# Substitutions in a minibinder against a Pasteurellaceae DUF4304 protein

The target is a DUF4304 domain-containing protein from Pasteurellaceae.

Target sequence: MELLKFPNHRTFIEQLECTLQNYLIFEFQTKDNRMIYMRHPIFQSPSDEIKLVFVQAENFLIMWRNMQYPQEPHLSWGNEDEWRHDYKFHYAEKGFSFGRINPVPLAEISCKEYIKRIPIYEKRLLWFDKLVGYSEEYISECSFINGVTRTIYLLANGIKQFPVYVYGKSNAILLAKHAGITPSSFYDLTELNLELENLLKGKNLYEPLSWQEQN

Starting binder sequence: SAEEEAHEARKQELIAQGNEVVRRARAGEGDLAKLRKELIALLDQILDIYWNHGLDDETGDTMRAFLLAVEEM

Here is the predicted structure of the unmutated complex.
């Protein structure tokens, strides 16, 4: 069942054949016109701490590069060629090759702010700068709890916007503010489940995915 | 680490169970529909290990083999 809740993003509710587990399925079109899929499980009793965040790839990369203690800086500062030659890239190629019947799980992101002290110099005669103080700047960063390789695959294939999940409302607000499609591009999984229950009232969602699942 | 060893041990157990399901299905032993469901459930657990606990070629190749086997069932 297609959801129209997420602007500029094609999303579905689908149930795996054998488990009765419902998933959010996210569809992407790569720059070479392949269809690829990611998933996030829909639990009957989800944690109220889990939020979905729809990010812009460019701003997400900036937040990742901003890390006080860098994570995978050769990838966060990389380009398509460097991403495709990463030794783990073929694992994502294999994982995404299964299409809609076996979608790739979303990455888990963590966010925080830190204070960066920036030295202030006074210009002097003979061009020697003198340290006269510091200013403070709040820097917002994000890091992967899991999902570097799957995210690099999205980036290398020209995906400009994609969902991730975070733990906690403050993480969601911070990520959406700095990297969201909009500052409000985050969603509470509990609210989403209530909407899904209303949409599913009186319907049987058990429709097995085929191996050759087509749109 | 002990956690990594536990995930590796669980992965090898799941792979062994999946191989046995495939063997039984090809030998005509048991209910094919039940065997198919078992293999899909095992595959779902193997995928969780692949994406959440360590990427490696053995797991990726197993996922492909089991998906193809489910298609045959």

All structures and effects on binding described here are computed by a model, and none is measured.

## Helix 2 and the adjoining loop

With the starting binder as the template, Tyr50 to Trp in helix 2 is predicted to be damaging. The binder's tyrosine lies against target Tyr91 and hydrogen bonds to its backbone. The variant cannot be placed reliably, but a bulkier ring lacking the hydroxyl probably fails to reproduce that arrangement.

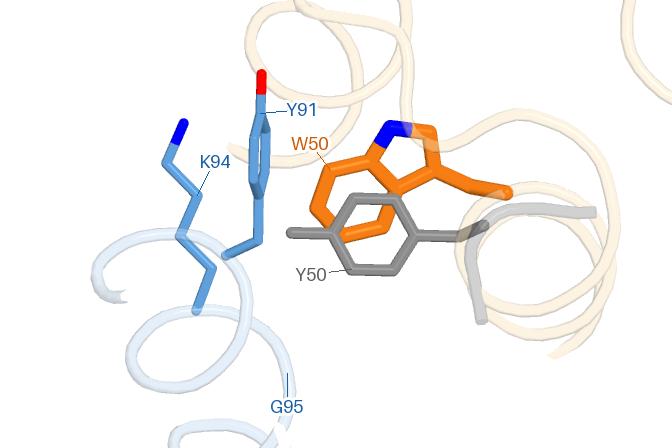
Binder Tyr50 to Trp, with the old side chain in gray, the new one in orange and target Tyr91, Lys94 and Gly95 in blue. In every panel, a dashed line is a polar contact in that particular model; some don't hold up in repeat predictions, and the text doesn't count them.

Combining Trp51 to Gln in helix 2 with Asp56 to Trp in the loop makes the binder far less likely to bind, by the model. Trp51 nestles among target Ala92, Gly95, Val104, Pro105 and Arg150, whereas binder Asp56 only grazes target Tyr91. No dependable pose emerges. Losing the large ring is a plausible cause, although the two effects are not separated.

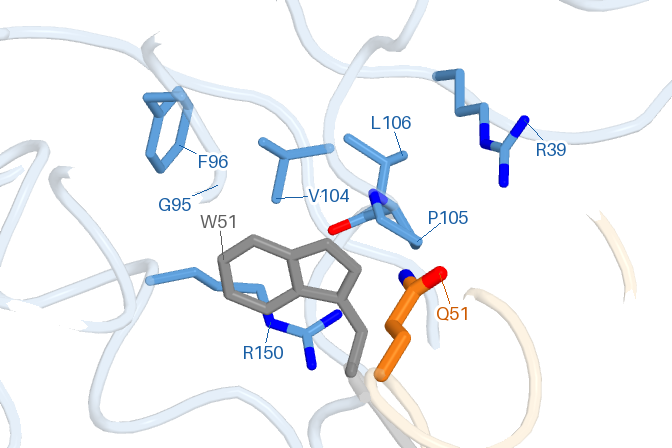
Binder Trp51 to Gln, overlaid on the template's pose, near target Gly95, Phe96, Val104, Pro105 and Arg150.

Lys37 to Leu in helix 2, together with Leu55 to Val in the loop, is predicted to destabilize the complex. In the template, Lys37 rests on target Cys18, and Leu55 contacts target Tyr91 and Thr149. A shorter valine may not span both partners, but the variant's placement is uncertain and either substitution could be responsible.

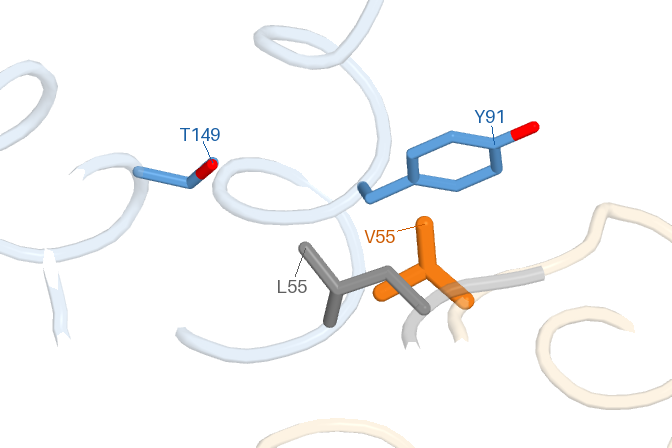
Binder Leu55 to Val beside target Tyr91 and Thr149.

Leu47 to Asn, in helix 2, is predicted to be highly advantageous. Where leucine simply leans on target Asn102, asparagine forms a hydrogen bond with it. The target's amide can both donate and accept hydrogen bonds, so a polar partner probably compensates for displaced water better than a hydrocarbon does. This variant becomes the template.

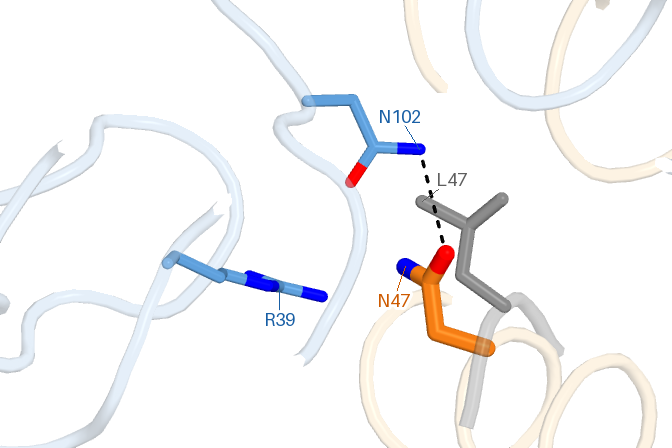
Binder Leu47 to Asn with target Arg39 and Asn102.

A large predicted destabilization follows from Arg36 to Pro in helix 2 combined with Leu55 to Val. Binder position 36 loses its salt bridge to target Glu17, and Val55 reaches target Tyr91 but not Thr149. New links appear from binder Lys37, Asp44 and Asn47 to the target's Glu17, Tyr23 and Pro103 backbone, respectively, without compensating. Proline, which lacks a backbone amide hydrogen, may also weaken the helix.

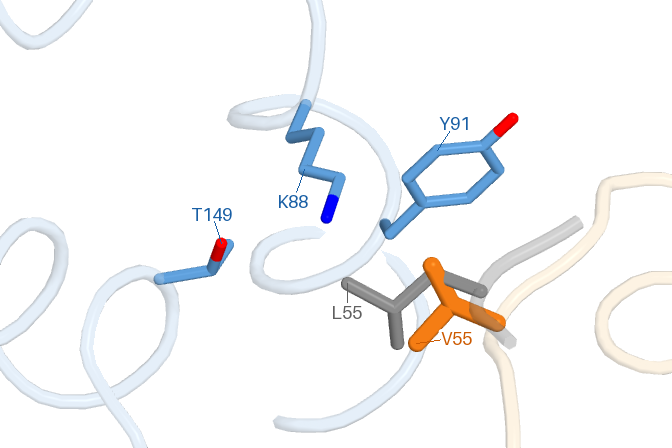
Binder Leu55 to Val near target Lys88, Tyr91 and Thr149.

On its own, Trp51 to Glu is predicted to be severely damaging. The template's indole ring sits against target Gly95, Val104, Pro105 and Arg150, while the variant has no reliable binding position. Although glutamate could in principle pair with the arginine, the result suggests that this largely nonpolar pocket needs a broad hydrophobic surface and accommodates a charge poorly.

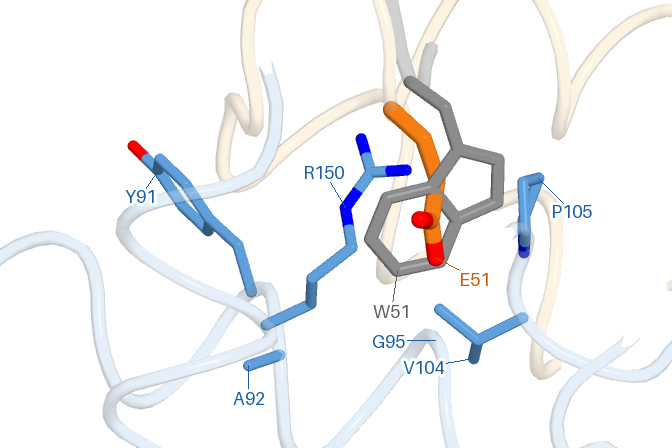
Binder Trp51 to Glu among target Ala92, Gly95, Val104, Pro105 and Arg150.

## Helix 3 and the polar contacts flanking the loop

Two helix 3 substitutions, Arg64 to Gln and Leu67 to Val, are together predicted to stabilize the complex greatly. Gln64 retains the arginine's contact with target Phe98 and adds a hydrogen bond to target Lys94. Val67 also stays on Phe98, but exchanges target Asn102 for the nonpolar Ile101. Elsewhere, binder Asp44 gains contacts with target Tyr23 and Arg39, while binder Asp57 loses a salt bridge to Lys94.

A neutral amide plausibly suits the neighboring lysine better than another positive charge, and valine is a good chemical match for isoleucine. Neither substitution can be credited alone, and both are carried forward with Asn47 as the new template.

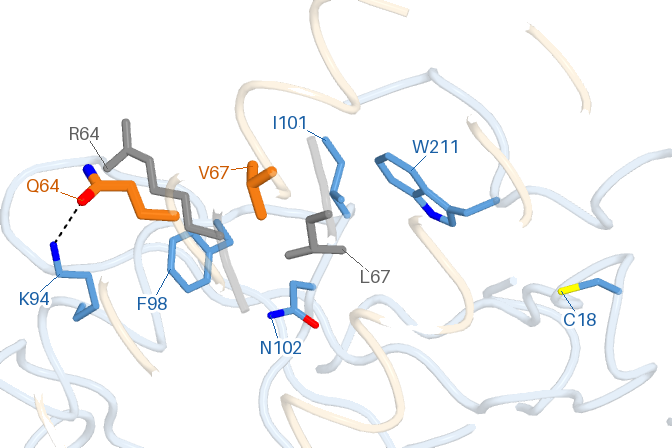
Binder Arg64 to Gln and Leu67 to Val with target Lys94, Phe98, Ile101 and Asn102.

The model rates a variant carrying Asn52 to Ile in helix 2 and Glu71 to Ile in helix 3 as less likely to bind. Asn52 hydrogen bonds to target Asn146 and Arg150, whereas isoleucine merely brushes Asn146. Binder position 71 touches target Ile101 with either side chain. The lost hydrogen bonds are the more evident explanation, though a contribution from position 71 cannot be excluded.

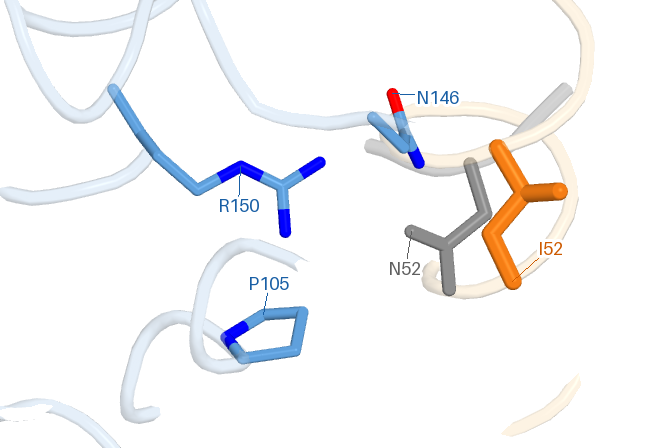
Binder Asn52 to Ile near target Pro105, Asn146 and Arg150.

Asp48 to Lys in helix 2, paired with Leu55 to Arg in the loop, is predicted to be very damaging. The pair removes the acid that forms a salt bridge with target Arg39 and the leucine that covers target Tyr91 and Thr149. The new contacts cannot be assigned with confidence, but added positive charge near target Arg39, Lys88 and Arg150 may be repelled.

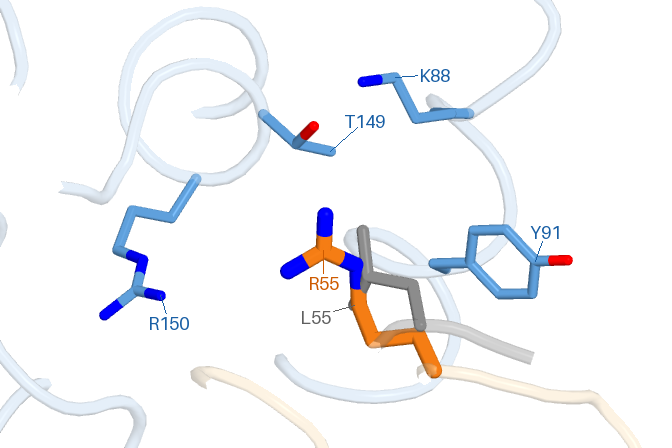
Binder Leu55 to Arg with target Lys88, Tyr91, Thr149 and Arg150.

Asp61 to Lys in helix 3 is predicted to be tolerated, with essentially no change. The aspartate's salt bridge to target Lys94 disappears, and the new lysine finds no lasting partner. That bridge apparently contributes little, as is common for ion pairs exposed to water. The template retains Asp61.

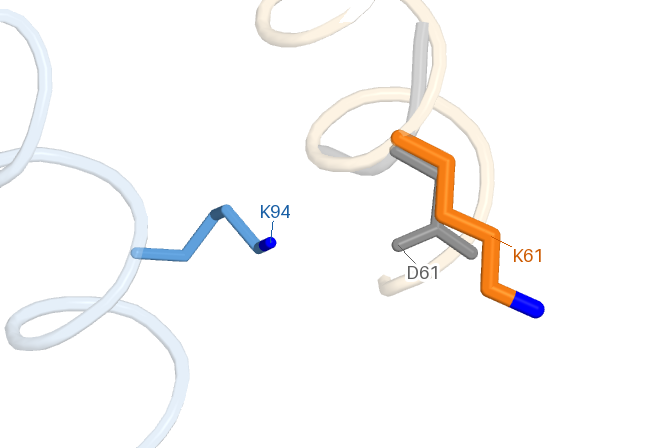
Binder Asp61 to Lys beside target Lys94.

With Asp57 to Pro and Asp61 to His, both in helix 3, binding becomes much less likely, by the model. The hydrogen bond from Asp57 to target His90 and the salt bridge from Asp61 to target Lys94 are lost, neither replacement holds a contact, and the binder adopts a different pose. Because position 61 accepts lysine, suspicion falls on the proline, which may alter the backbone next to the loop. Histidine is not tested alone, however.

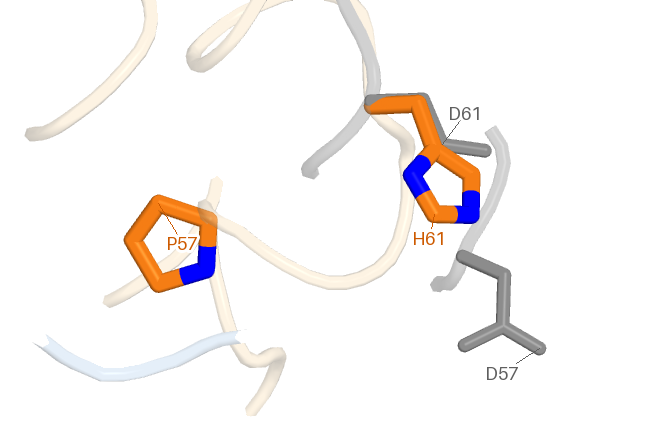
Binder Asp57 to Pro and Asp61 to His, with the template overlaid on the new pose and no target residue close enough to draw.

Changing Asn52 to Asp in helix 2 leaves predicted binding about the same and is not adopted. Aspartate keeps the hydrogen bond to target Asn146 but not the one to Arg150. A small polar side chain that still engages Asn146 therefore seems sufficient.

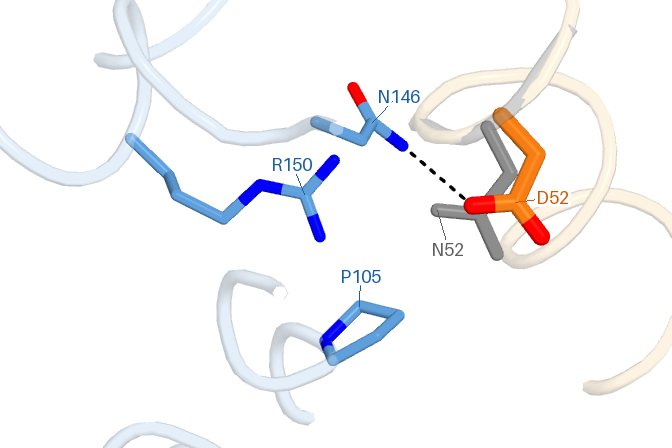
Binder Asn52 to Asp with target Pro105, Asn146 and Arg150.

## The contact faces of helices 2 and 3

Met63 to Val, in helix 3, is predicted to destabilize the complex. Both side chains touch target Phe98, but the surroundings shift. Binder Asp44 loses its packing against target Tyr23 and its backbone hydrogen bond to target Arg39, and binder Val67 replaces Asn47 in lying against target Asn102. The long, flexible methionine may seat the two helices better than a short, branched valine.

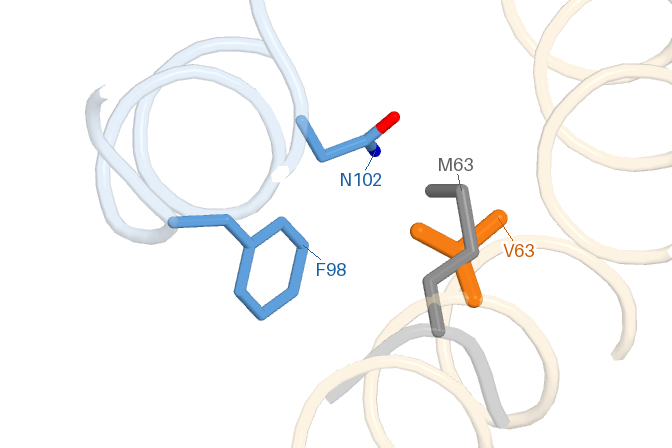
Binder Met63 to Val near target Phe98 and Asn102.

Leu43 to Phe in helix 2, combined with Gln64 to Arg in helix 3, is predicted to be strongly damaging. Phe43 keeps the leucine's contact with target Asn102 and adds Cys18. Arg64 stays on target Phe98 but hydrogen bonds to Ser97 instead of Lys94. Binder Ile40 and Asp57 gain contacts, while binder Lys37 loses packing against target Glu17 and binder Asp44 loses interactions with target Leu16 and Tyr23. The larger ring may displace helix 2, and the arginine undoes part of an earlier favorable pair, so either could account for the result.

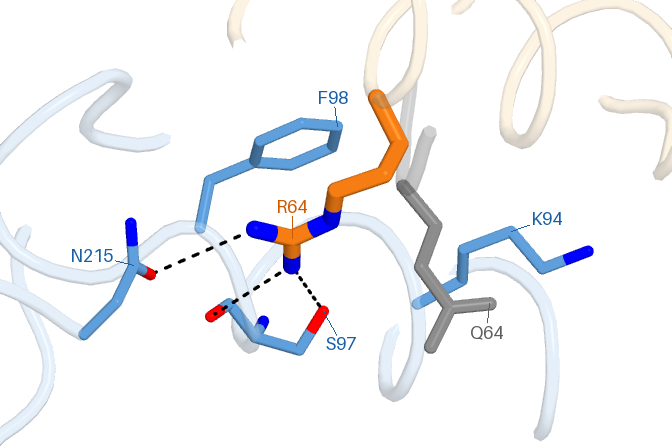
Binder Gln64 to Arg with target Lys94, Ser97 and Phe98.

The model finds Gly60 to Ala in helix 3 neutral. Glycine makes only glancing contact with target Lys94 and Phe98, whereas alanine rests against Lys94. That lysine gains a salt bridge with binder Asp57 and loses its hydrogen bond with binder Gln64, changes that may cancel. Gly60 stays in the template.

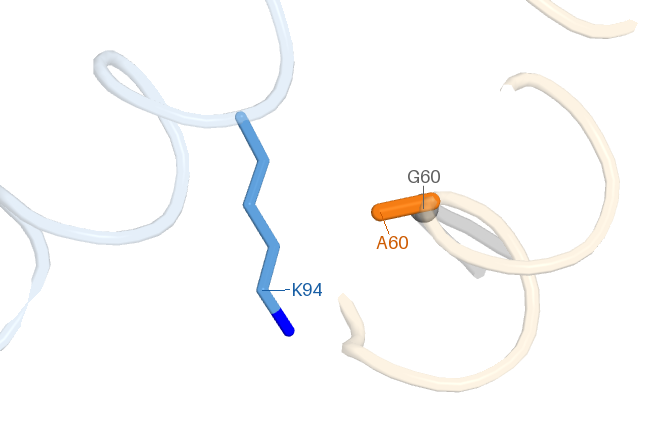
Binder Gly60 to Ala beside target Lys94.

Ile40 to Met in helix 2 is predicted to be tolerated without benefit, and the template is unchanged. Each side chain only skims target Leu16, which suggests a peripheral position where these two hydrophobic shapes are interchangeable.

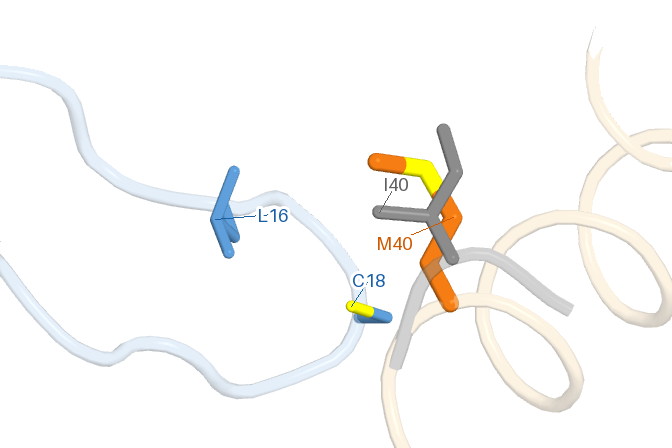
Binder Ile40 to Met near target Leu16 and Cys18.

A variant with Asp48 to Leu in helix 2 and Gln64 to Asn in helix 3 is less likely to bind, by the model. Leu48 lies against target Arg39 and Pro105 but cannot form the aspartate's salt bridge with Arg39. Asn64 still touches target Phe98 but, being shorter than glutamine, apparently cannot hydrogen bond to target Lys94, which pairs with binder Asp57 instead. Each substitution gives up a polar interaction, and their shares of the loss are unresolved.

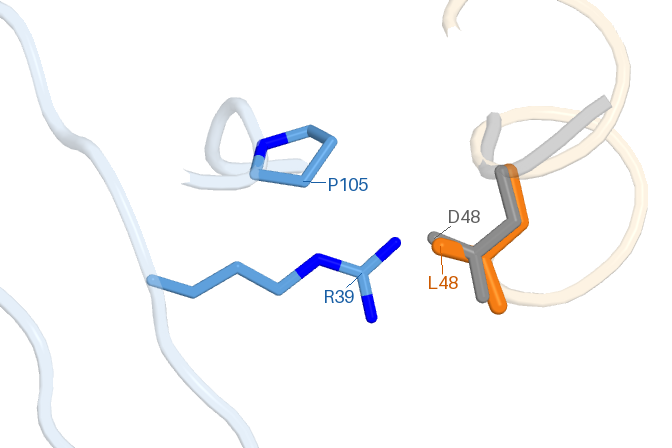
Binder Asp48 to Leu with target Arg39 and Pro105.

Trp51 to Phe in helix 2 has little effect on the predicted stability of the complex. Phenylalanine preserves the contacts with target Ala92, Gly95, Val104, Pro105 and Arg150, although it no longer reaches Phe96, and binder positions 51 and 52 lose their hydrogen bonds to target Asn146. Set beside the glutamate and glutamine variants, this suggests that a hydrophobic ring matters more than the indole itself. Trp51 is retained.

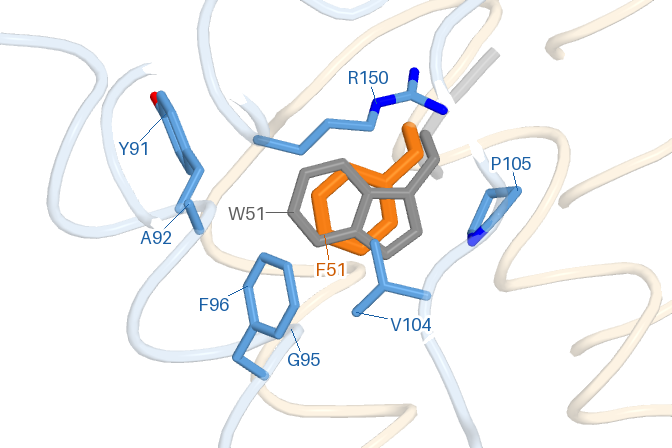
Binder Trp51 to Phe among target Ala92, Gly95, Phe96, Val104, Pro105 and Arg150.

## The interface as a whole

The best design carries Leu47 to Asn, Arg64 to Gln and Leu67 to Val. By the model, it is far more likely to bind than the starting binder, and its interface is predicted with confidence.

Final binder sequence: SAEEEAHEARKQELIAQGNEVVRRARAGEGDLAKLRKELIALLDQINDIYWNHGLDDETGDTMQAFVLAVEEM

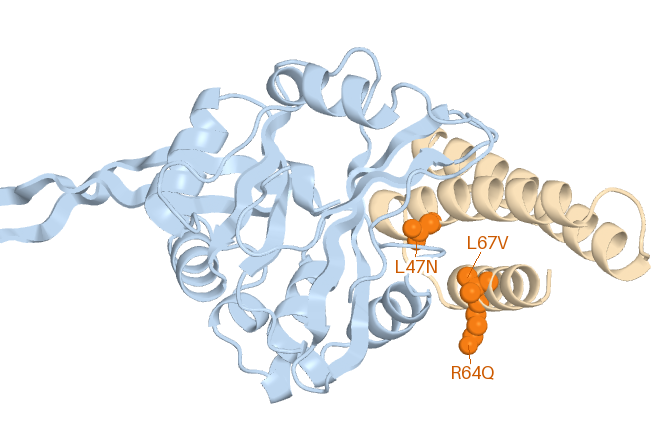
The whole final complex, with the target in pale blue, the binder in pale orange and the side chains that differ from the start as orange spheres.

On binder helix 2, the predictions favor an aromatic residue at position 51, either Trp or Phe, to fill the pocket around target Gly95, Val104, Pro105 and Arg150. They strongly favor Asn over Leu at position 47, facing target Asn102, and prefer Tyr to Trp at position 50, against target Tyr91. On helix 3, they favor Met63 and the pair Gln64 and Val67, which gather around target Phe98 and extend to Lys94 and Ile101.

Support for other positions is less direct, coming largely from paired substitutions or modelled contacts. It points to binder Asp44 and Asp48 facing target Arg39, Asn or Asp at binder position 52 beside target Asn146, and binder Leu55 spanning target Tyr91 and Thr149. Binder positions 40, 60 and 61 each accept the single substitution tried.

The predictions argue most clearly against replacing the ring at binder position 51 with an acidic side chain. They also disfavor variants that put proline at helical position 36 or 57, add positive charge at positions 48 and 55, combine Phe43 with Arg64, or trade the polar contacts of position 48 or 52 for hydrophobic ones.